The target is a bacterial KTSC domain-containing protein: MKESFLGVKWGTNISALPEFKKIAGKEDVAYYENPTKIYTVFEVENPSVIYGFYKDQFFATYIQVDTFTVFERVKEHISEKFGTPKTILKMKARQTIYRWKHQGIKIKLKLFELEGKMKLAFYYTPLSNKLNAAQRSSFPVVQGRVTGPDESTRQEIHKDLKLQRALDVMGF

The starting design is a 64-residue minibinder: MDILEELKEFKDKDDAVDYFFGDIVDILAEEDEGYQIPFLKDEYEKAKKMSFDEFLKFVKENFL

Predicted starting complex, target first:
């Protein structure tokens, strides 16, 4: 069963949404806003909502959360509705991720302590899983490093300036 | 050991670039951030054209 987000069914082709305005895009991924709508999303009033499309199909939303007070209310509200989240702690990066899964939707609420940022995202997993796998496999990484450090611990990634700018436009 | 110290241990800058971006791409895909990977392709191509010192500065300024 397909569910919707803010009145838009997951997987909807962008061609069916003429009111949406493209903000950014590259390859098979594009980001849109809907300037004709005013929202409240889990205690966030009038947020900037970025809609993500993979091969023109709606797969994700991204919402910046402005204060820790709102962040805690969002966490509580989603937990009441969808249960206790899985908590993922990235201690070196000072990052906490709360994750819920419900009927093909993945919800992530992220706290980035070092940046002072808080972000909320919704993913339609049938499409987001395909996107993640396709983009990973298409990257031109050379195998067989001559010398490599220990891979037992991964570090948290800070985004480059171009990537950060794209994410800032999308509101996360 | 932090990532800059790890990268400095490589003798070939291109191997260091591949190590760095391969790690980022794997992390992004595993954490549902695959939508960011297309934007990294441009940065990867830029990094392949940098000197070792330029690459380390690029990492420090944009990822740390």
């Amino acid at each position: 069963m397909k569910e919707s987000f803010l009145g838009v069914k997951w997987g909807t082709n962008i061609s069916a949404l003429p009111e949406f305005k493209k903000i950014a895009g590259k390859e098979d991924v594009a980001y849109y806003e809907n300037p004709t709508k005013i929202y409240t999303v889990f205690e966030v009033e009038n947020p900037s909502v970025i809609y993500g499309f993979y091969k023109d199909q709606f797969f994700a939303t991204y919402i910046q959360v402005d204060t820790f007070t709102v962040f805690e209310r969002v966490k509580e509200h989603i937990s009441e509705k969808f249960g206790t989240p899985k908590t993922i702690l990235k201690m070196k990066a000072r990052q906490t991720i709360y994750r819920w899964k419900h009927q093909g939707i993945k919800i992530k609420l992220k706290l980035f302590e070092l940046e002072g940022k808080m972000k909320l995202a919704f993913y339609y997993t049938p499409l987001s899983n395909k996107l993640n796998a396709a983009q990973r496999s298409s990257f031109p990484v050379v195998q067989g490093r001559v010398t490599g450090p220990d891979e037992s611990t991964r570090q948290e990634i800070h985004k480059d300036l171009k990537l950060q700018r794209a994410l800032d436009v999308m509101g996360f | 050991m932090d990532i800059l110290e790890e990268l400095k241990e490589f003798k070939d800058k291109d191997d260091a670039v591949d190590y760095f971006f391969g790690d980022i791409v794997d992390i992004l895909a595993e954490e549902d951030e695959g939508y960011q990977i297309p934007f990294l392709k441009d940065e990867y191509e830029k990094a392949k054209k940098m000197s070792f010192d330029e690459f380390l500065k690029f990492v420090k300024e944009n990822f740390l």

The binder docks mainly through its second and third helices. Nonpolar side chains gather around target Phe139, while acidic ones pair with target Lys26, Lys90, Lys106, Lys108, Lys110 and Arg136. All structures and outcomes here come from computational prediction, not from an assay. Each round modifies the baseline, the best design so far, and is judged against it.

Round 1 tries L40P in the third helix, where the leucine rests on target Phe139. The substitution is expected to reduce affinity sharply. No reliable pose emerges, probably because proline disrupts the helix as well as removing a nonpolar contact.

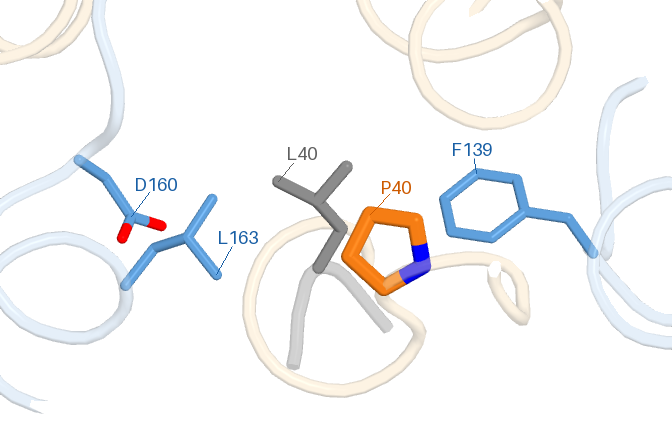
L40P overlaid on the earlier pose, with the old side chain gray, the new one orange, and target Phe139, Asp160 and Leu163 blue. Each close-up shows one of several predicted models, with close polar atoms joined by dashes; the text goes by what most predictions agree on, which may be fewer bonds.

In round 2, P38G replaces a third-helix proline lying against target Lys26, Glu27 and Gln135. Predicted affinity falls, and the binder's placement becomes uncertain. Glycine likely supplies neither the ring's contact surface nor its rigidity.

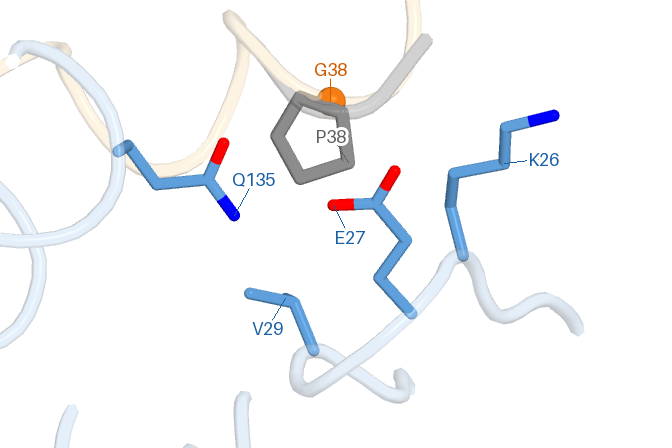
P38G with target Lys26, Glu27 and Gln135.

Round 3 pairs E6I, at a first-helix position without a steady partner, with F39Y, where the phenylalanine touches target Lys26 and Tyr31. Together they are expected to enhance affinity, and both enter the baseline. Binder Ile6 meets target Pro149 and Ile157, while Tyr39 contacts target Lys26 and Val169. Elsewhere, binder Ile3 and Ile24 gain nonpolar contacts and Glu43 gains a salt bridge. Broader packing may explain the gain, though neither substitution can be credited alone.

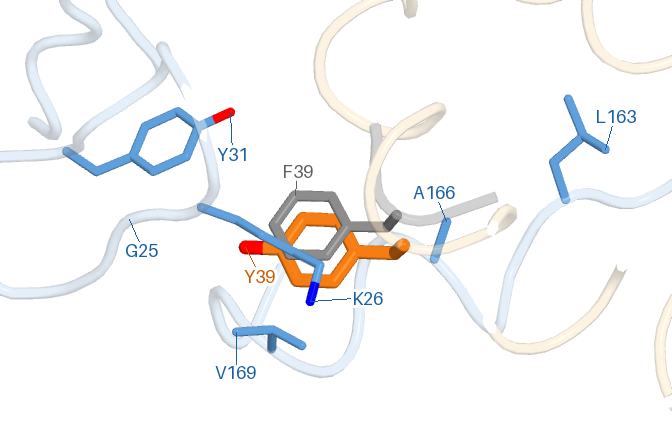
F39Y with target Lys26, Tyr31 and Val169.

Round 4 makes E43Q, neutralizing the third-helix glutamate that pairs with target Arg165. Expected affinity is essentially unchanged, so the baseline stands. The glutamine hydrogen-bonds to target Gln164, perhaps offsetting the lost salt bridge.

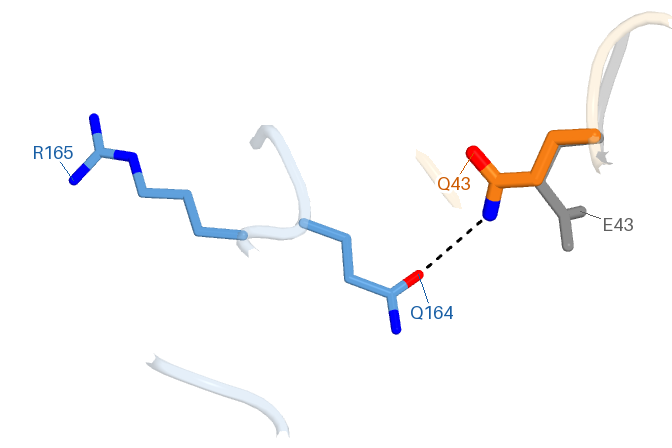
E43Q with target Gln164 and Arg165.

Round 5 introduces Y35D early in the third helix, where the tyrosine contacts target Tyr31, Tyr62, Leu167 and Met170. This is expected to enhance affinity greatly and is carried forward. The aspartate fits against target Val29, Tyr31 and Leu131 and hydrogen-bonds to that Tyr31. Binder Leu40 also reaches target Leu167, although contacts with target Arg165 disappear. A compact hydrogen-bond acceptor seems to suit this spot better than a bulky ring.

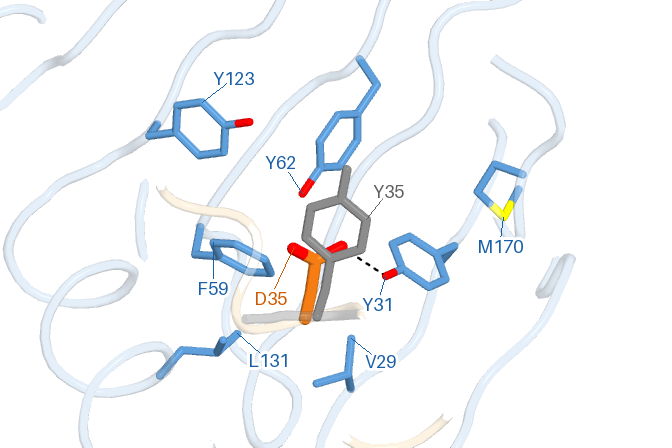
Y35D with target Val29, Tyr31, Tyr62 and Leu131.

Round 6 combines V25A and Q36L. The second-helix valine touches target Arg136 and Phe139, and the third-helix glutamine hydrogen-bonds to target Tyr31. Predicted affinity rises, and the baseline takes both. Binder Ala25 keeps the same partners, Leu36 only grazes the target, and Ile37 and Lys41 gain packing against target Arg136 and Ser138, respectively. The smaller alanine may let its neighbors settle closer, but the two effects cannot be separated.

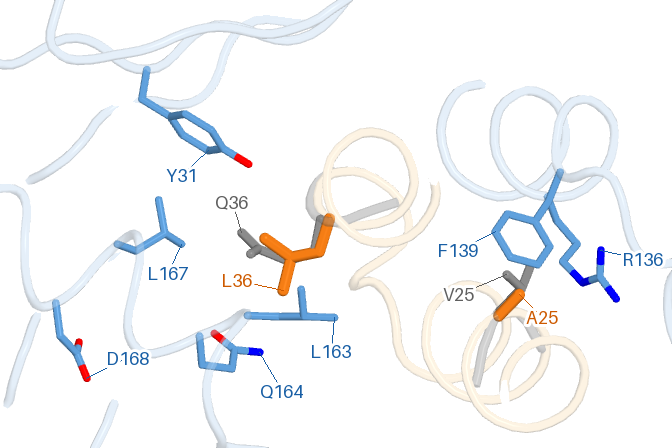
V25A and Q36L with target Tyr31, Arg136, Phe139 and Leu167.

In round 7, D18Q changes a second-helix residue touching target Val141, and F63M changes a fourth-helix ring resting on target Leu163. The pair is expected to reduce affinity. The pose shifts: binder Gln18 hydrogen-bonds to the backbone of target Val141, but Met63 finds no lasting partner, and binder Tyr19 and Tyr44 lose some packing. Either the shift or the missing ring could be responsible.

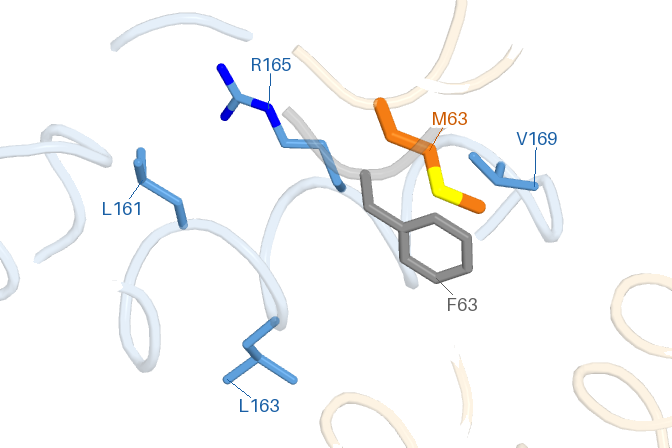
F63M with target Leu161 and Leu163.

Round 8 tests I6W and L36H. The isoleucine now only brushes target Pro149, as the leucine does target Tyr31, Gln164 and Leu167. Reduced affinity is predicted. The tryptophan lies against target Pro149, while the histidine makes no consistent contact. A more polar residue at 36 may be unfavorable, but the contacts offer no clear explanation.

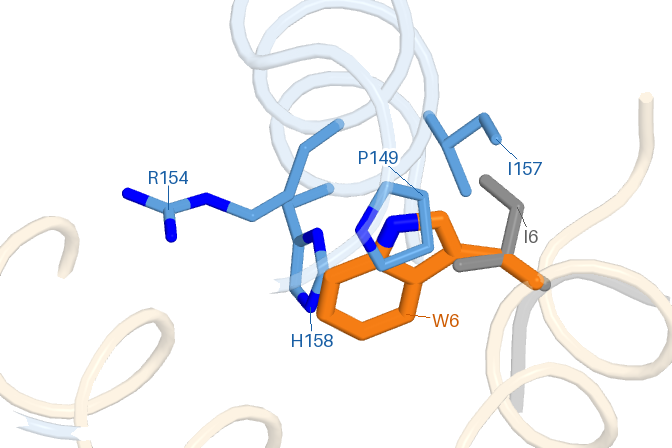
I6W with target Pro149 and Ile157.

Round 9 changes the same lightly engaged leucine through L36V and adds E9Q, at a first-helix glutamate touching target Pro149. A large reduction in affinity is expected. The valine contacts target Leu167, and the glutamine loses hold of the target. That loss and valine's low helix propensity may both contribute, though the contacts hardly explain so large a drop.

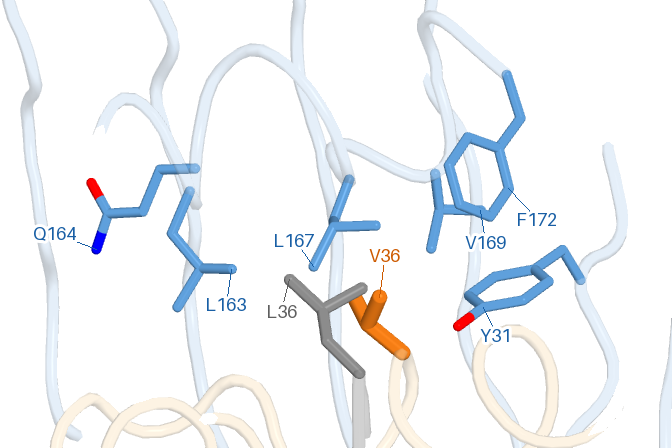
L36V with target Tyr31, Gln164 and Leu167.

Round 10 applies the reversion D35Y to an aspartate that now hydrogen-bonds to both target Tyr31 and Tyr62. Restoring the ring is expected to reduce affinity. It leans on target Tyr62 but makes neither bond, supporting the idea that a small acceptor fits here.

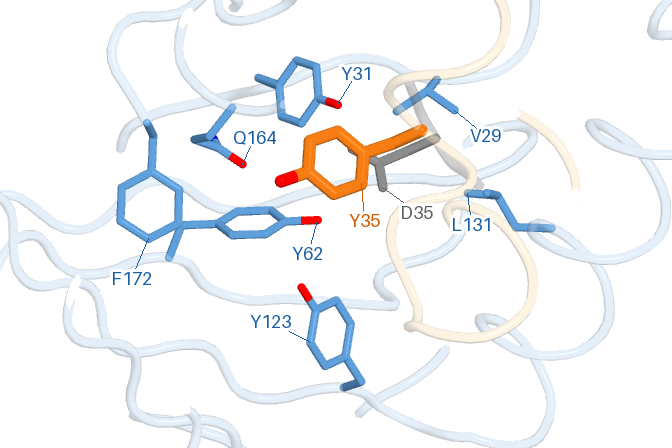
D35Y with target Tyr31, Tyr62 and Leu131.

Round 11 brings G34S, where the glycine backbone hydrogen-bonds to target Asn132, and L64E, at the binder's unengaged C-terminus. Predicted affinity drops steeply, and no dependable pose is found. Serine may crowd the close approach at the start of the third helix, although the terminal substitution could also matter.

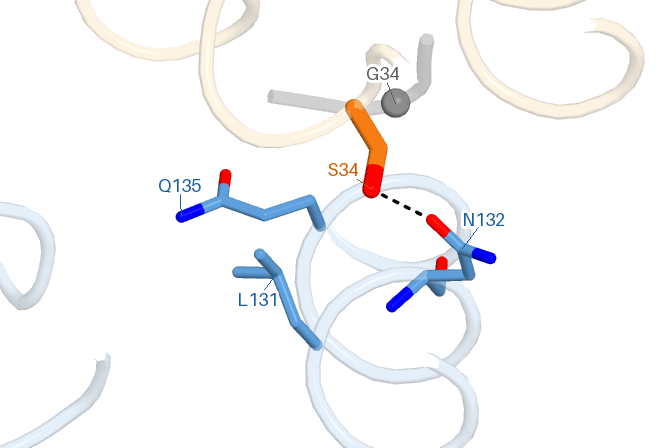
G34S with target Leu131, Asn132 and Gln135.

In round 12, D42N alters a third-helix aspartate paired with target Lys26, and F63L replaces the ring on target Leu163. These substitutions are expected to reduce affinity. The asparagine merely skims target Lys26, and the leucine scarcely reaches target Leu161. Losing the salt bridge, the aromatic packing or both is the likely cause.

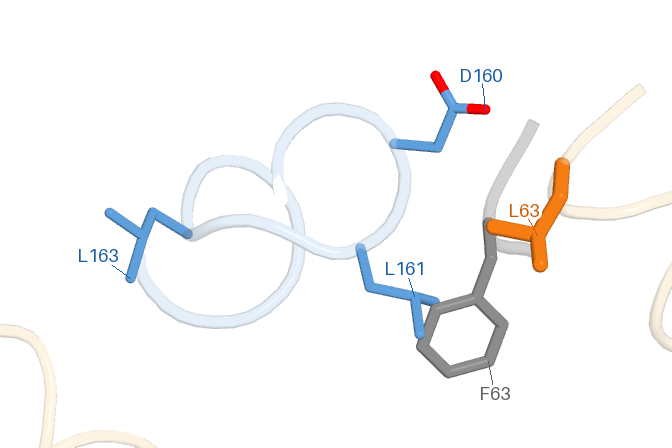
F63L with target Leu161 and Leu163.

Round 13 joins D23R with D32G. Binder Asp23, in the second helix, hydrogen-bonds to target Gln155. Binder Asp32, in the following loop, bridges target Lys106 and Lys108 and also engages target Tyr123 and Asn132. The prediction is for reduced affinity. The arginine has no stable partner and the glycine keeps only faint contacts, suggesting that this basic surface prefers the carboxylates.

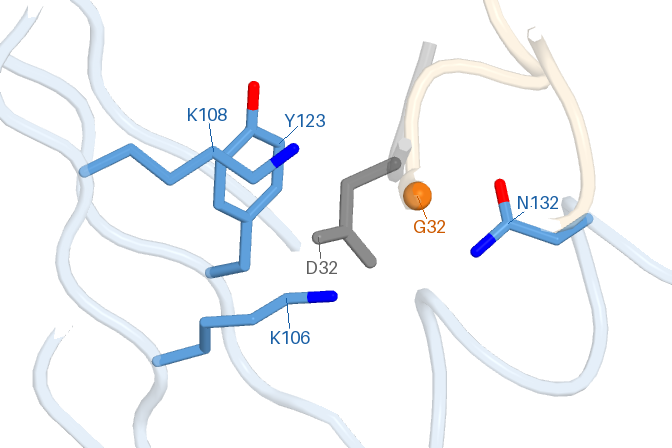
D32G with target Lys106, Lys108, Tyr123 and Asn132.

Round 14 again replaces the partner of target Gln155 through D23R, this time with E43H, at a glutamate that no longer contacts the target steadily. This pairing is also expected to reduce affinity. The histidine touches target Val169, while the arginine sits against target Arg154, where like charges may repel. Both results cast suspicion on D23R without isolating it.

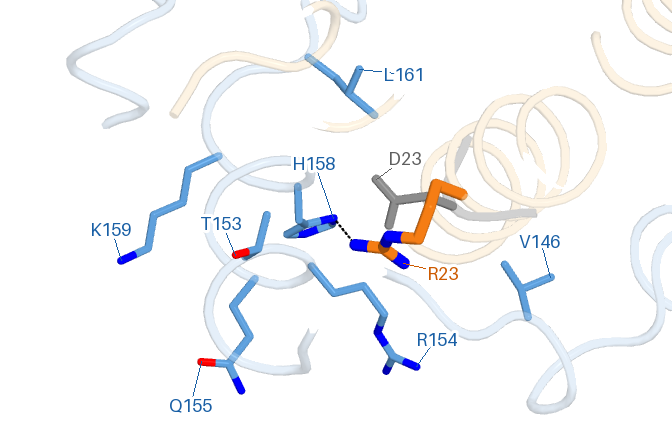
D23R with target Arg154 and Gln155.

Round 15 makes M1K, at the binder's unengaged N-terminus, and P38W, at the proline nestled against target Lys26, Glu27 and Gln135. Affinity is expected to fall sharply, and the binder cannot be placed with confidence. Tryptophan may be too large; taken with the glycine result, this suggests that proline's particular shape matters.

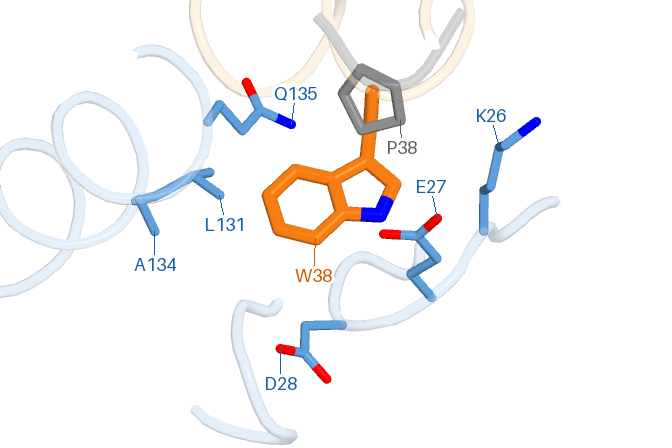
P38W with target Lys26, Glu27 and Gln135.

Round 16 tries K41T and E61M. The third-helix lysine pairs with target Glu27, hydrogen-bonds to target Ser138 and touches target Phe139; the fourth-helix glutamate has no regular partner. Predicted affinity stays about level, and neither substitution is kept. The methionine remains unengaged, while the threonine lies against target Phe139 and Pro140, possibly compensating for the lost polar bonds.

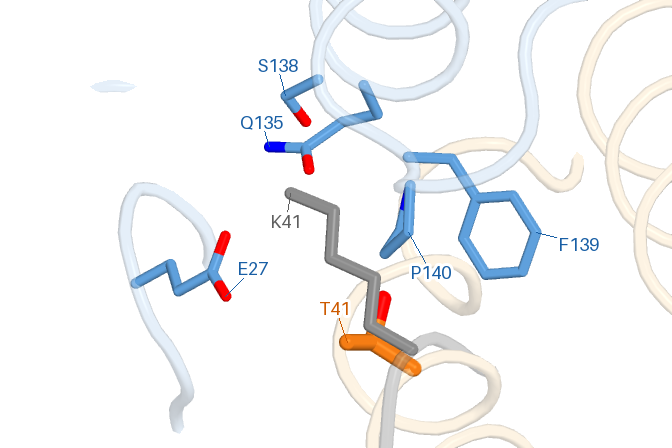
K41T with target Glu27, Ser138, Phe139 and Pro140.

The best design carries E6I, V25A, Y35D, Q36L and F39Y, which together are expected to enhance affinity greatly over the start, with a confidently modelled interface.

Its sequence is: MDILEILKEFKDKDDAVDYFFGDIADILAEEDEGDLIPYLKDEYEKAKKMSFDEFLKFVKENFL

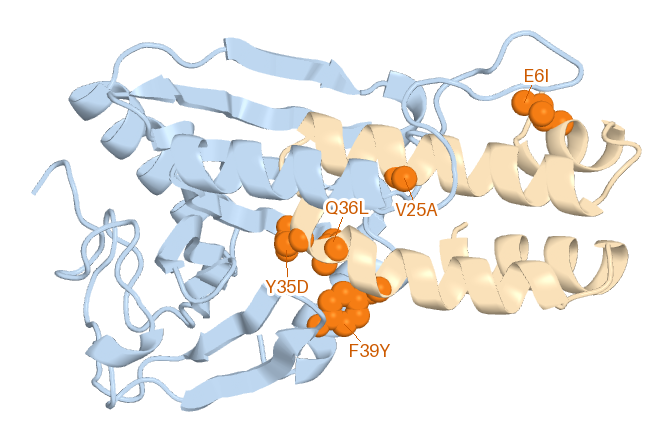
The final complex, with the target pale blue, the binder pale orange and the substituted side chains as orange spheres.

For this target, the predictions favor an acidic stretch at binder positions 30 to 33, facing target Arg154, Lys90, Lys106, Lys108 and Lys110. They favor following it with glycine at 34, a small hydrogen-bond acceptor at 35 for target Tyr31 and Tyr62, and proline at 38. Binder Asp35 has the clearest support, having been tested alone in both directions.

The favored interface also surrounds target Phe139 with binder Phe21, Ala25, Ile37, Leu40 and Tyr44. On the less direct evidence of paired substitutions, it keeps carboxylates at binder positions 9, 23 and 42, isoleucine at 6, leucine at 36 and aromatic rings at 39 and 63, while 41 and 43 appear more tolerant. The predictions argue against proline at 40 or glycine at 38 and, more tentatively, against a side chain at 34, valine at 36, bulk at 38 or positive charge beside target Arg154.